Designing a nanobody against ribosomal protein S25

How does a binder grip a surface that is both greasy and charged? This site on 40S ribosomal protein S25 from Lotharella sets strands rich in isoleucine and leucine beside lysines, whose hydrocarbon stems end in a positive charge. Covering hydrocarbon is generally favorable, while taking water away from a charge has a cost. All structures and binding effects described here are computed, with none measured in the lab.

The target sequence: MVSKKSTRKITNLNTTFSKKISNLSPMIKNDILKEIKLKKVFTSLSISCLLNIKHSIILHIIEKLMFEKHLILIQYSTKEKFYILINPDII

The starting nanobody: QVQLQESGGGLVQAGGSLRLSCAASGNISSINFMGWYRQAPGKEREFVAAIVWDDMTVYADSVKGRFTISRDNAKNTVYLQMNSLKPEDTAVYYCASGNLEYWGQGTQVTVSS

The predicted pose of the binder on its target:
Amino acid sequence: MVSKKSTRKITNLNTTFSKKISNLSPMIKNDILKEIKLKKVFTSLSISCLLNIKHSIILHIIEKLMFEKHLILIQYSTKEKFYILINPDII
Amino acid sequence: QVQLQESGGGLVQAGGSLRLSCAASGNISSINFMGWYRQAPGKEREFVAAIVWDDMTVYADSVKGRFTISRDNAKNTVYLQMNSLKPEDTAVYYCASGNLEYWGQGTQVTVSS
Repeated sequence: MVSKKSTRKITNLNTTFSKKISNLSPMIKNDILKEIKLKKVFTSLSISCLLNIKHSIILHIIEKLMFEKHLILIQYSTKEKFYILINPDII
Repeated sequence: QVQLQESGGGLVQAGGSLRLSCAASGNISSINFMGWYRQAPGKEREFVAAIVWDDMTVYADSVKGRFTISRDNAKNTVYLQMNSLKPEDTAVYYCASGNLEYWGQGTQVTVSS
């Protein structure tokens, strides 16, 4: 059985969101990945605010990086969720 | 096929210190992350500290300023220096690596008041 990635591909409810993300400029995507690689430890909001890019776009990129096992999620406290870049081959 | 072996746990008085070690062996060339987690009885496992591929360190708020993680790449070993220990630090401490795919067996740390 294929893992969680097959389940995510099947959902039709994400069609509008996926179309928006698929139209994302390669330049903007590359800027996000460069910032992630530079910071190594970050929150989704910190990247969104720094680059002035919609939070939903940052979350989508993070989801993809998590699926490809480039990031792990760390919870410091009840309110803070941090991601750590563990595989730098993301560009 | 990475094996992790923790050591250094034990019983210590509050305010005391311990140093934990985690030795990695096997196919270690792909290890970009090593970290410490802990689990107290009846609680979920929680993050403690980590060191990543460029020696950057990350700490949980509850241990910041008291614990120090370090690495000896020649020995493929990560250390956790635990100072100013408190009873709430009592837990089994686990070493983890990879994309959290590899875990050691755990070492008990008990801090008595």

Numbering is sequential along each chain and follows no antibody scheme. Each variant is built from, and compared with, the parent, meaning the best design so far.

1. Binder Met56, in the CDR2 loop, lies against target Lys40 and Val41. Swapping it to Phe is predicted to boost binding, and this variant becomes the parent. The ring keeps both partners and may cover them better than flexible methionine does. Elsewhere, binder Asn32 loses its hydrogen bond to the backbone of target Ile86.

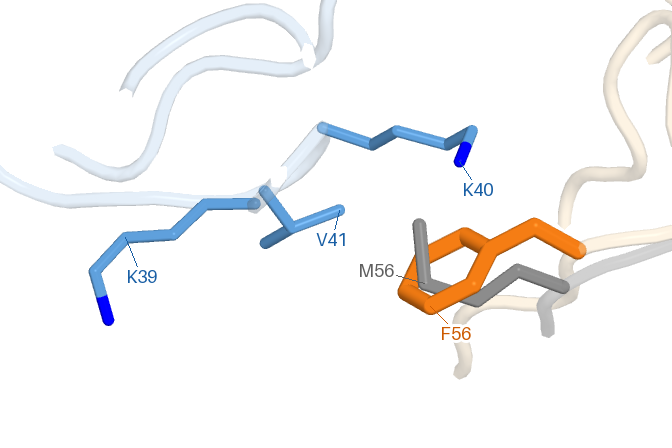
Met56 to Phe, with the old side chain gray, the new one orange, and target Lys39, Lys40 and Val41 blue. Throughout, dashed lines are the polar contacts of just the one model drawn; the text counts only contacts that most of the models share.

2. Two CDR2 swaps come together, Trp53 to Tyr and Val58 to Phe. The tryptophan covers target Lys40, Leu85, Ile86 and Pro88, and the valine meets target Val41 and Tyr76. The pair ranks lower than the parent. Tyr53 misses target Leu85, while Phe58 trades target Tyr76 for Ile74. The smaller ring at 53 may be responsible, but the two effects cannot be separated.

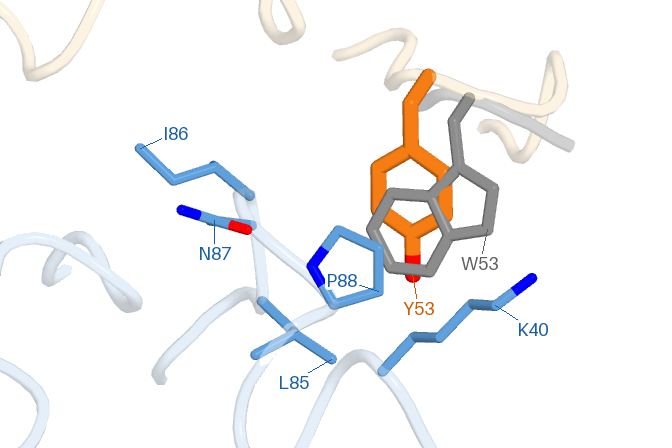
Trp53 to Tyr beside target Lys40 and Leu85 through Pro88.

3. In CDR3, Leu100 to Tyr replaces a side chain resting on target Ile72. The predicted effect is strongly negative. Tyrosine finds no lasting contact, and binder Asn99 comes away from target Ile86. A long, rigid ring with a polar tip probably fits poorly where leucine sat.

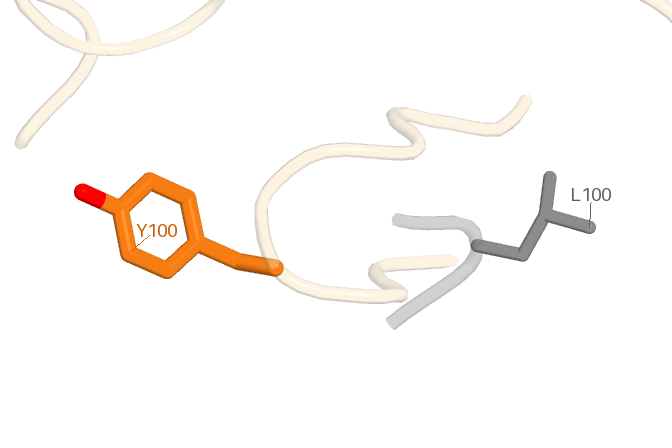
Leu100 to Tyr, with the old binder laid onto the new pose.

4. Trp53 to Leu changes the CDR2 residue spanning target Lys40, Leu85, Ile86 and Pro88. This variant is predicted to bind far more weakly. Of those partners, leucine keeps only Pro88. Being hydrophobic seems insufficient here without the breadth of tryptophan's fused rings.

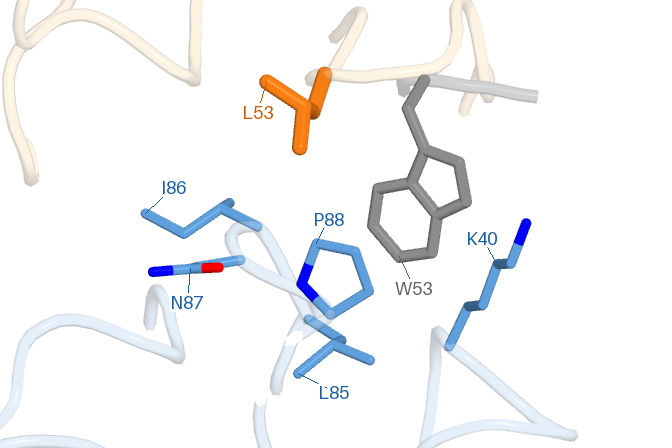
Trp53 to Leu beside target Lys40 and Leu85 through Pro88.

5. Asp54 to Lys reverses the charge of a CDR2 residue that forms a salt bridge with target Lys40. The swap is predicted to diminish binding. The new lysine has no stable partner, although binder Trp53 gains a hydrogen bond to the backbone of target Leu85. Losing the charge pair is the likely cost.

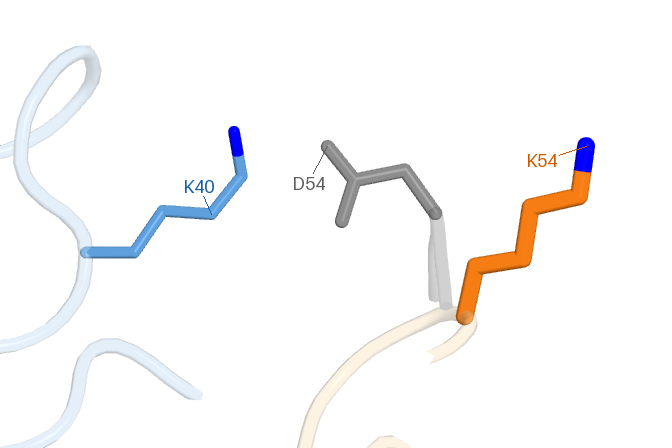
Asp54 to Lys with target Lys40.

6. Gly98 to Met and Leu100 to Val both alter CDR3, where the glycine grazes target Ile86 and the leucine leans on target Ile72. The variant ranks far lower. Its placement on the target is too uncertain for contacts to be read. Added bulk at 98 or shorter reach at 100 could each be to blame.

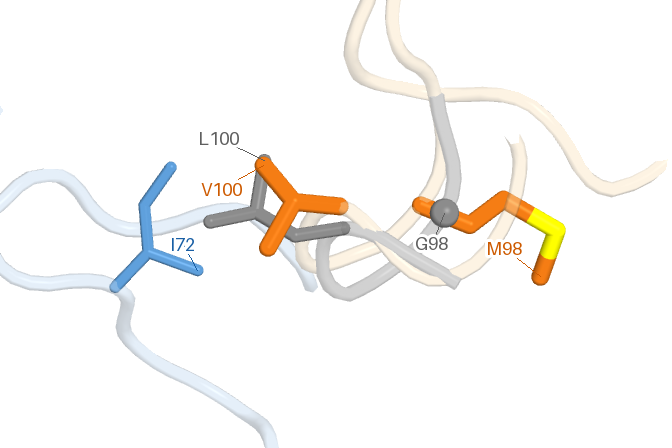
Gly98 to Met and Leu100 to Val near target Ile72, with the variant laid onto the parent's pose.

7. Binder Asn32, in CDR1, only brushes target Ile86, Asn87 and Pro88. With Asn32 to Arg, the predicted effect is negative. Arginine settles against all of these residues, so the contacts do not explain the result. Confining a long, charged side chain may cost more than the added contact returns.

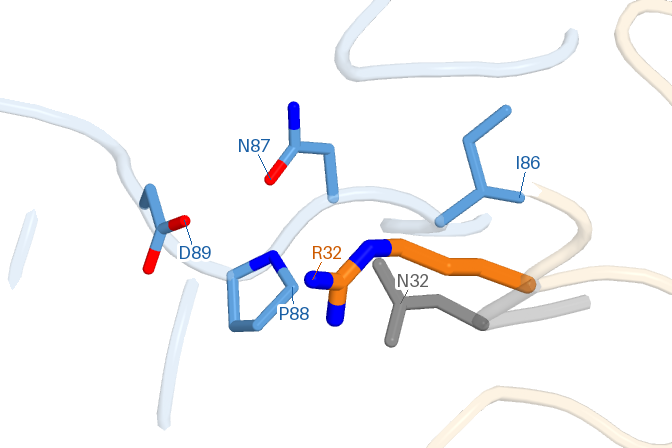
Asn32 to Arg beside target Ile86, Asn87, Pro88 and Asp89.

8. Asn99 to Ala trims a CDR3 residue that touches target Lys69 and Ile86. The variant is predicted to bind more tightly and becomes the parent, carrying Phe56 along. Alanine keeps only the contact with target Lys69, while binder Trp53 now reaches target Asn87. Removing a polar amide from beside a hydrophobic patch may make the interface easier to bury.

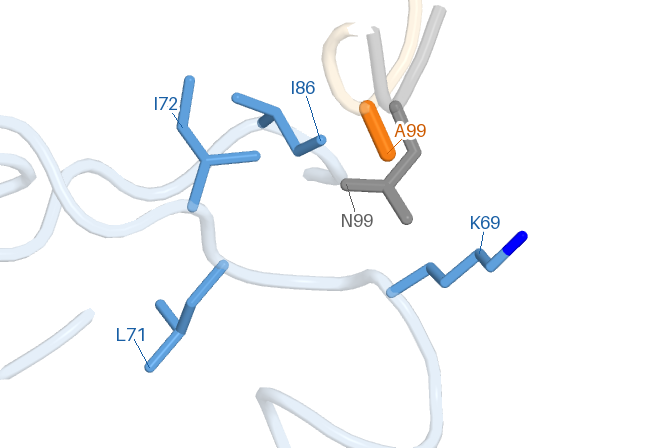
Asn99 to Ala among target Lys69, Leu71, Ile72 and Ile86.

9. In CDR1, Phe33 sits against target Ile72, Ile84 and Ile86. Phe33 to Leu is predicted to diminish binding sharply. No reliable arrangement of the complex emerges, which suggests that the ring anchors the binder on this isoleucine cluster in a way the smaller leucine cannot.

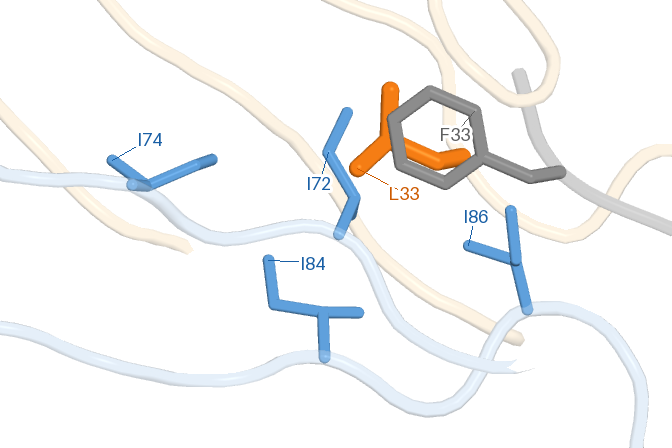
Phe33 to Leu with target Ile72, Ile74, Ile84 and Ile86.

10. Val52 to Trp enlarges a CDR2 side chain in contact with target Ile84. It ranks far below the parent. The new ring meets target Lys40, Val41, Ile84 and Leu85 and hydrogen bonds to the Leu85 backbone, but binder Trp53 loses target Leu85, Ile86 and Asn87. The newcomer appears to crowd its neighbor out of a more valuable position.

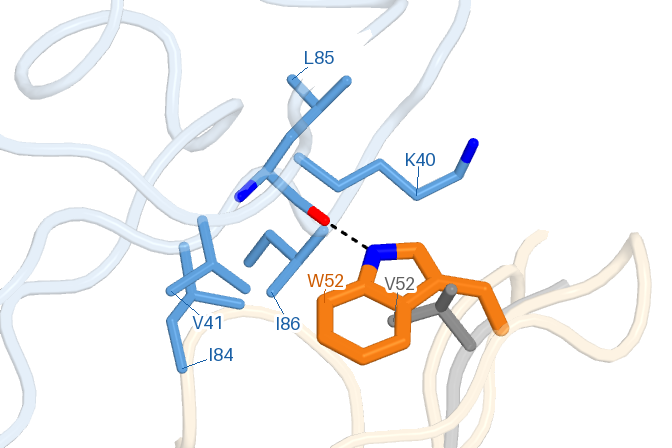
Val52 to Trp with target Lys40, Val41 and Ile84 through Ile86.

11. Asn32 to Gln lengthens the CDR1 amide that skims target Ile86, Asn87 and Pro88. Predicted binding is essentially unchanged, and the parent stays. Glutamine rests on target Asn87, while binder Phe33 loses target Ile84, so a gain and a loss may cancel.

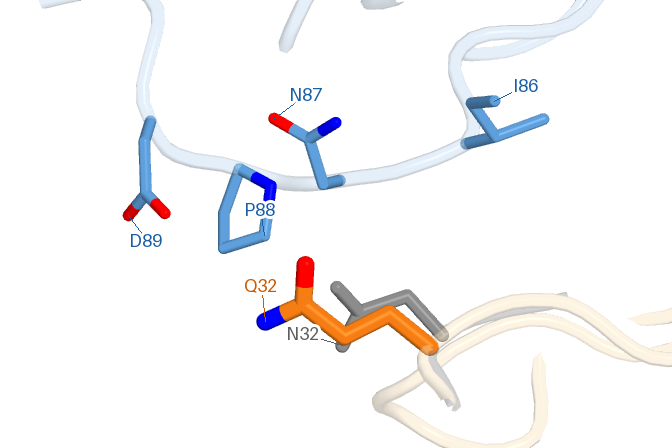
Asn32 to Gln beside target Ile86, Asn87, Pro88 and Asp89.

12. Asn32 to Pro changes the same CDR1 position at the fringe of target Ile86, Asn87 and Pro88. Here the predicted effect is large and negative. Proline contacts target Ile86, but binder Phe33 loses target Ile84 and binder Trp53 loses target Asn87. Proline restricts the backbone and may distort the loop that presents Phe33.

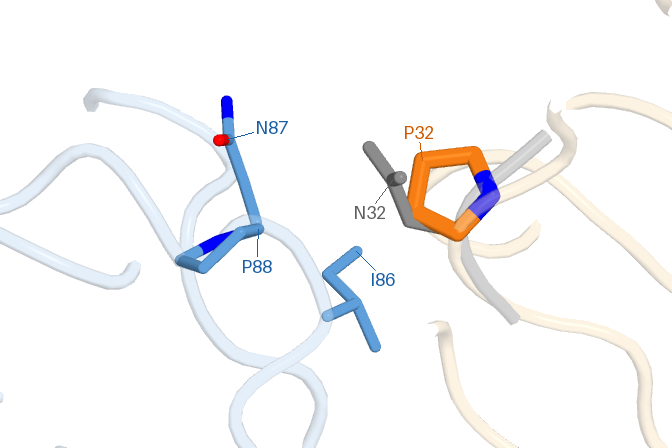
Asn32 to Pro beside target Ile86, Asn87 and Pro88.

13. Tyr59 to Val removes a CDR2 ring that makes only glancing contact with target Tyr76. The variant ranks lower. Valine is similarly peripheral, and binder Asp61 gains a backbone hydrogen bond with target Tyr76. However, binder Phe33 and Val52 both leave target Ile84, and binder Trp53 leaves target Asn87, hinting that valine shifts how the binder sits.

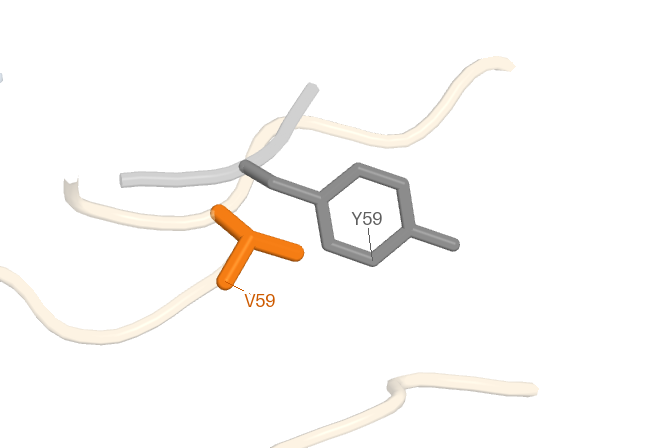
Tyr59 to Val, with no target residue near enough to be drawn.

14. Val58 to Tyr and Tyr59 to Met change adjacent CDR2 residues, the first touching target Val41 and the second just grazing target Tyr76. The predicted effect is positive, and both swaps join the parent. Tyr58 bridges target Val41 and Ile74, while Met59 has no persistent contact. Wider hydrophobic coverage is a plausible reason, though neither swap is tested alone. Phe58 made the same bridge in variant 2, where the accompanying change at 53 may have masked a benefit.

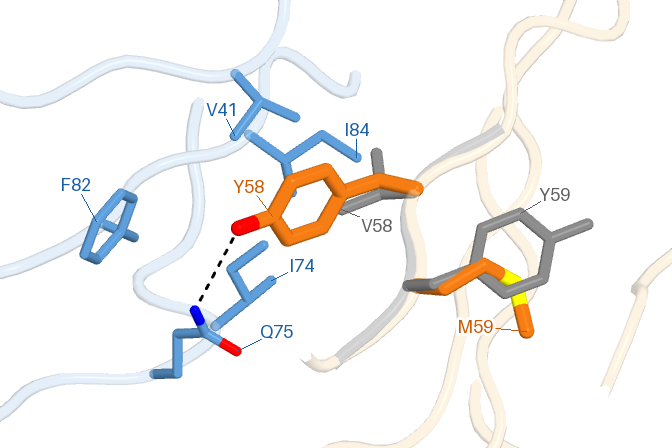
Val58 to Tyr and Tyr59 to Met with target Val41, Ile74, Gln75, Phe82 and Ile84.

15. Binder Val52 now lies against target Lys40 and Ile84. Val52 to Leu ranks about level with the parent and is not kept. Leucine has the same partners, so this CDR2 position seems to accept modest growth without rewarding it.

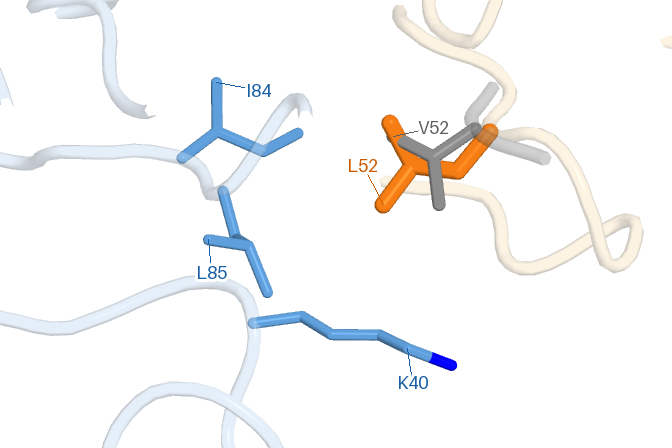
Val52 to Leu with target Lys40, Ile84 and Leu85.

16. Trp53 to Phe replaces the CDR2 side chain that now stretches across target Lys40 and Leu85 through Pro88. Much weaker binding is predicted. Phenylalanine holds no steady contact, and binder Asp54 loses its salt bridge to target Lys40. Together with the leucine result, this suggests that tryptophan's full surface is needed and may also steady its neighbors.

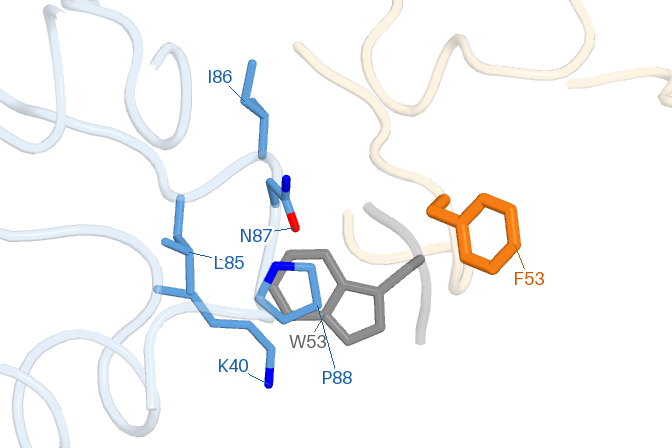
Trp53 to Phe beside target Lys40 and Leu85 through Pro88.

17. Phe56 to Gln puts an amide in place of the CDR2 ring covering target Lys40 and Val41. The variant ranks far lower. Glutamine keeps neither partner, and binder Val52 loses target Lys40 and Ile84, although binder Phe47 and Tyr58 gain contacts. With Phe ahead of Met and well ahead of Gln, this spot appears to favor a broad nonpolar side chain.

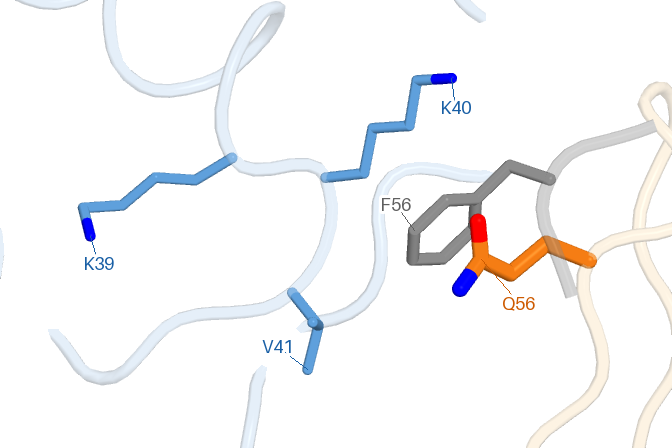
Phe56 to Gln with target Lys39, Lys40 and Val41.

The best design overall is variant 14, which carries Met56 to Phe, Val58 to Tyr, Tyr59 to Met and Asn99 to Ala. It ranks far higher than the starting nanobody, and its interface is predicted with confidence.

Its sequence: QVQLQESGGGLVQAGGSLRLSCAASGNISSINFMGWYRQAPGKEREFVAAIVWDDFTYMADSVKGRFTISRDNAKNTVYLQMNSLKPEDTAVYYCASGALEYWGQGTQVTVSS

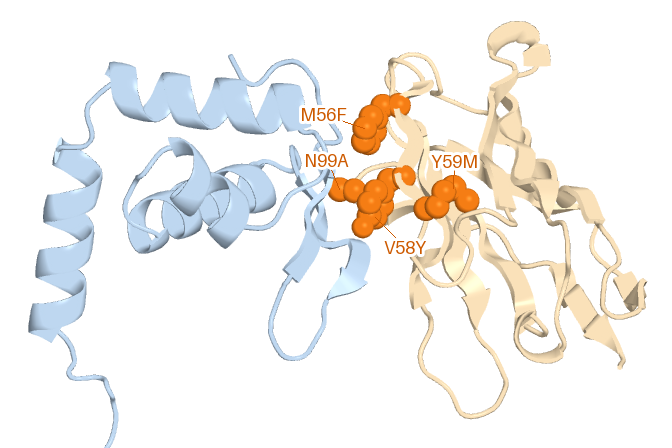
The final complex, with the target pale blue, the binder pale orange and the side chains that differ from the start as orange spheres.

Against this target, the predictions favor broad aromatic side chains on the hydrophobic patches. Binder Phe33 covers target Ile72, Ile84 and Ile86, binder Trp53 spans target Lys40 and Leu85 through Pro88, and binder Phe56 lies over target Lys40 and Val41. Binder Leu100 suits target Ile72. Binder Tyr58, favored in combination with Met59, joins framework Phe47 on target Ile74.

The modelled interface also pairs the lysines with acids, binder Asp54 with target Lys40 and binder Glu101 with target Lys69, though only the first pair is tested. The binder's supporting positions fare best with modest side chains: Ala at 99, Val or Leu at 52, and Asn or Gln at 32. The predictions argue against shrinking 33 or 53, or placing Gln at 56, Lys at 54, Trp at 52, Tyr at 100, Val at 59, or Arg or Pro at 32. Extra contact is no guarantee of a predicted gain, especially when it displaces one of the aromatic anchors.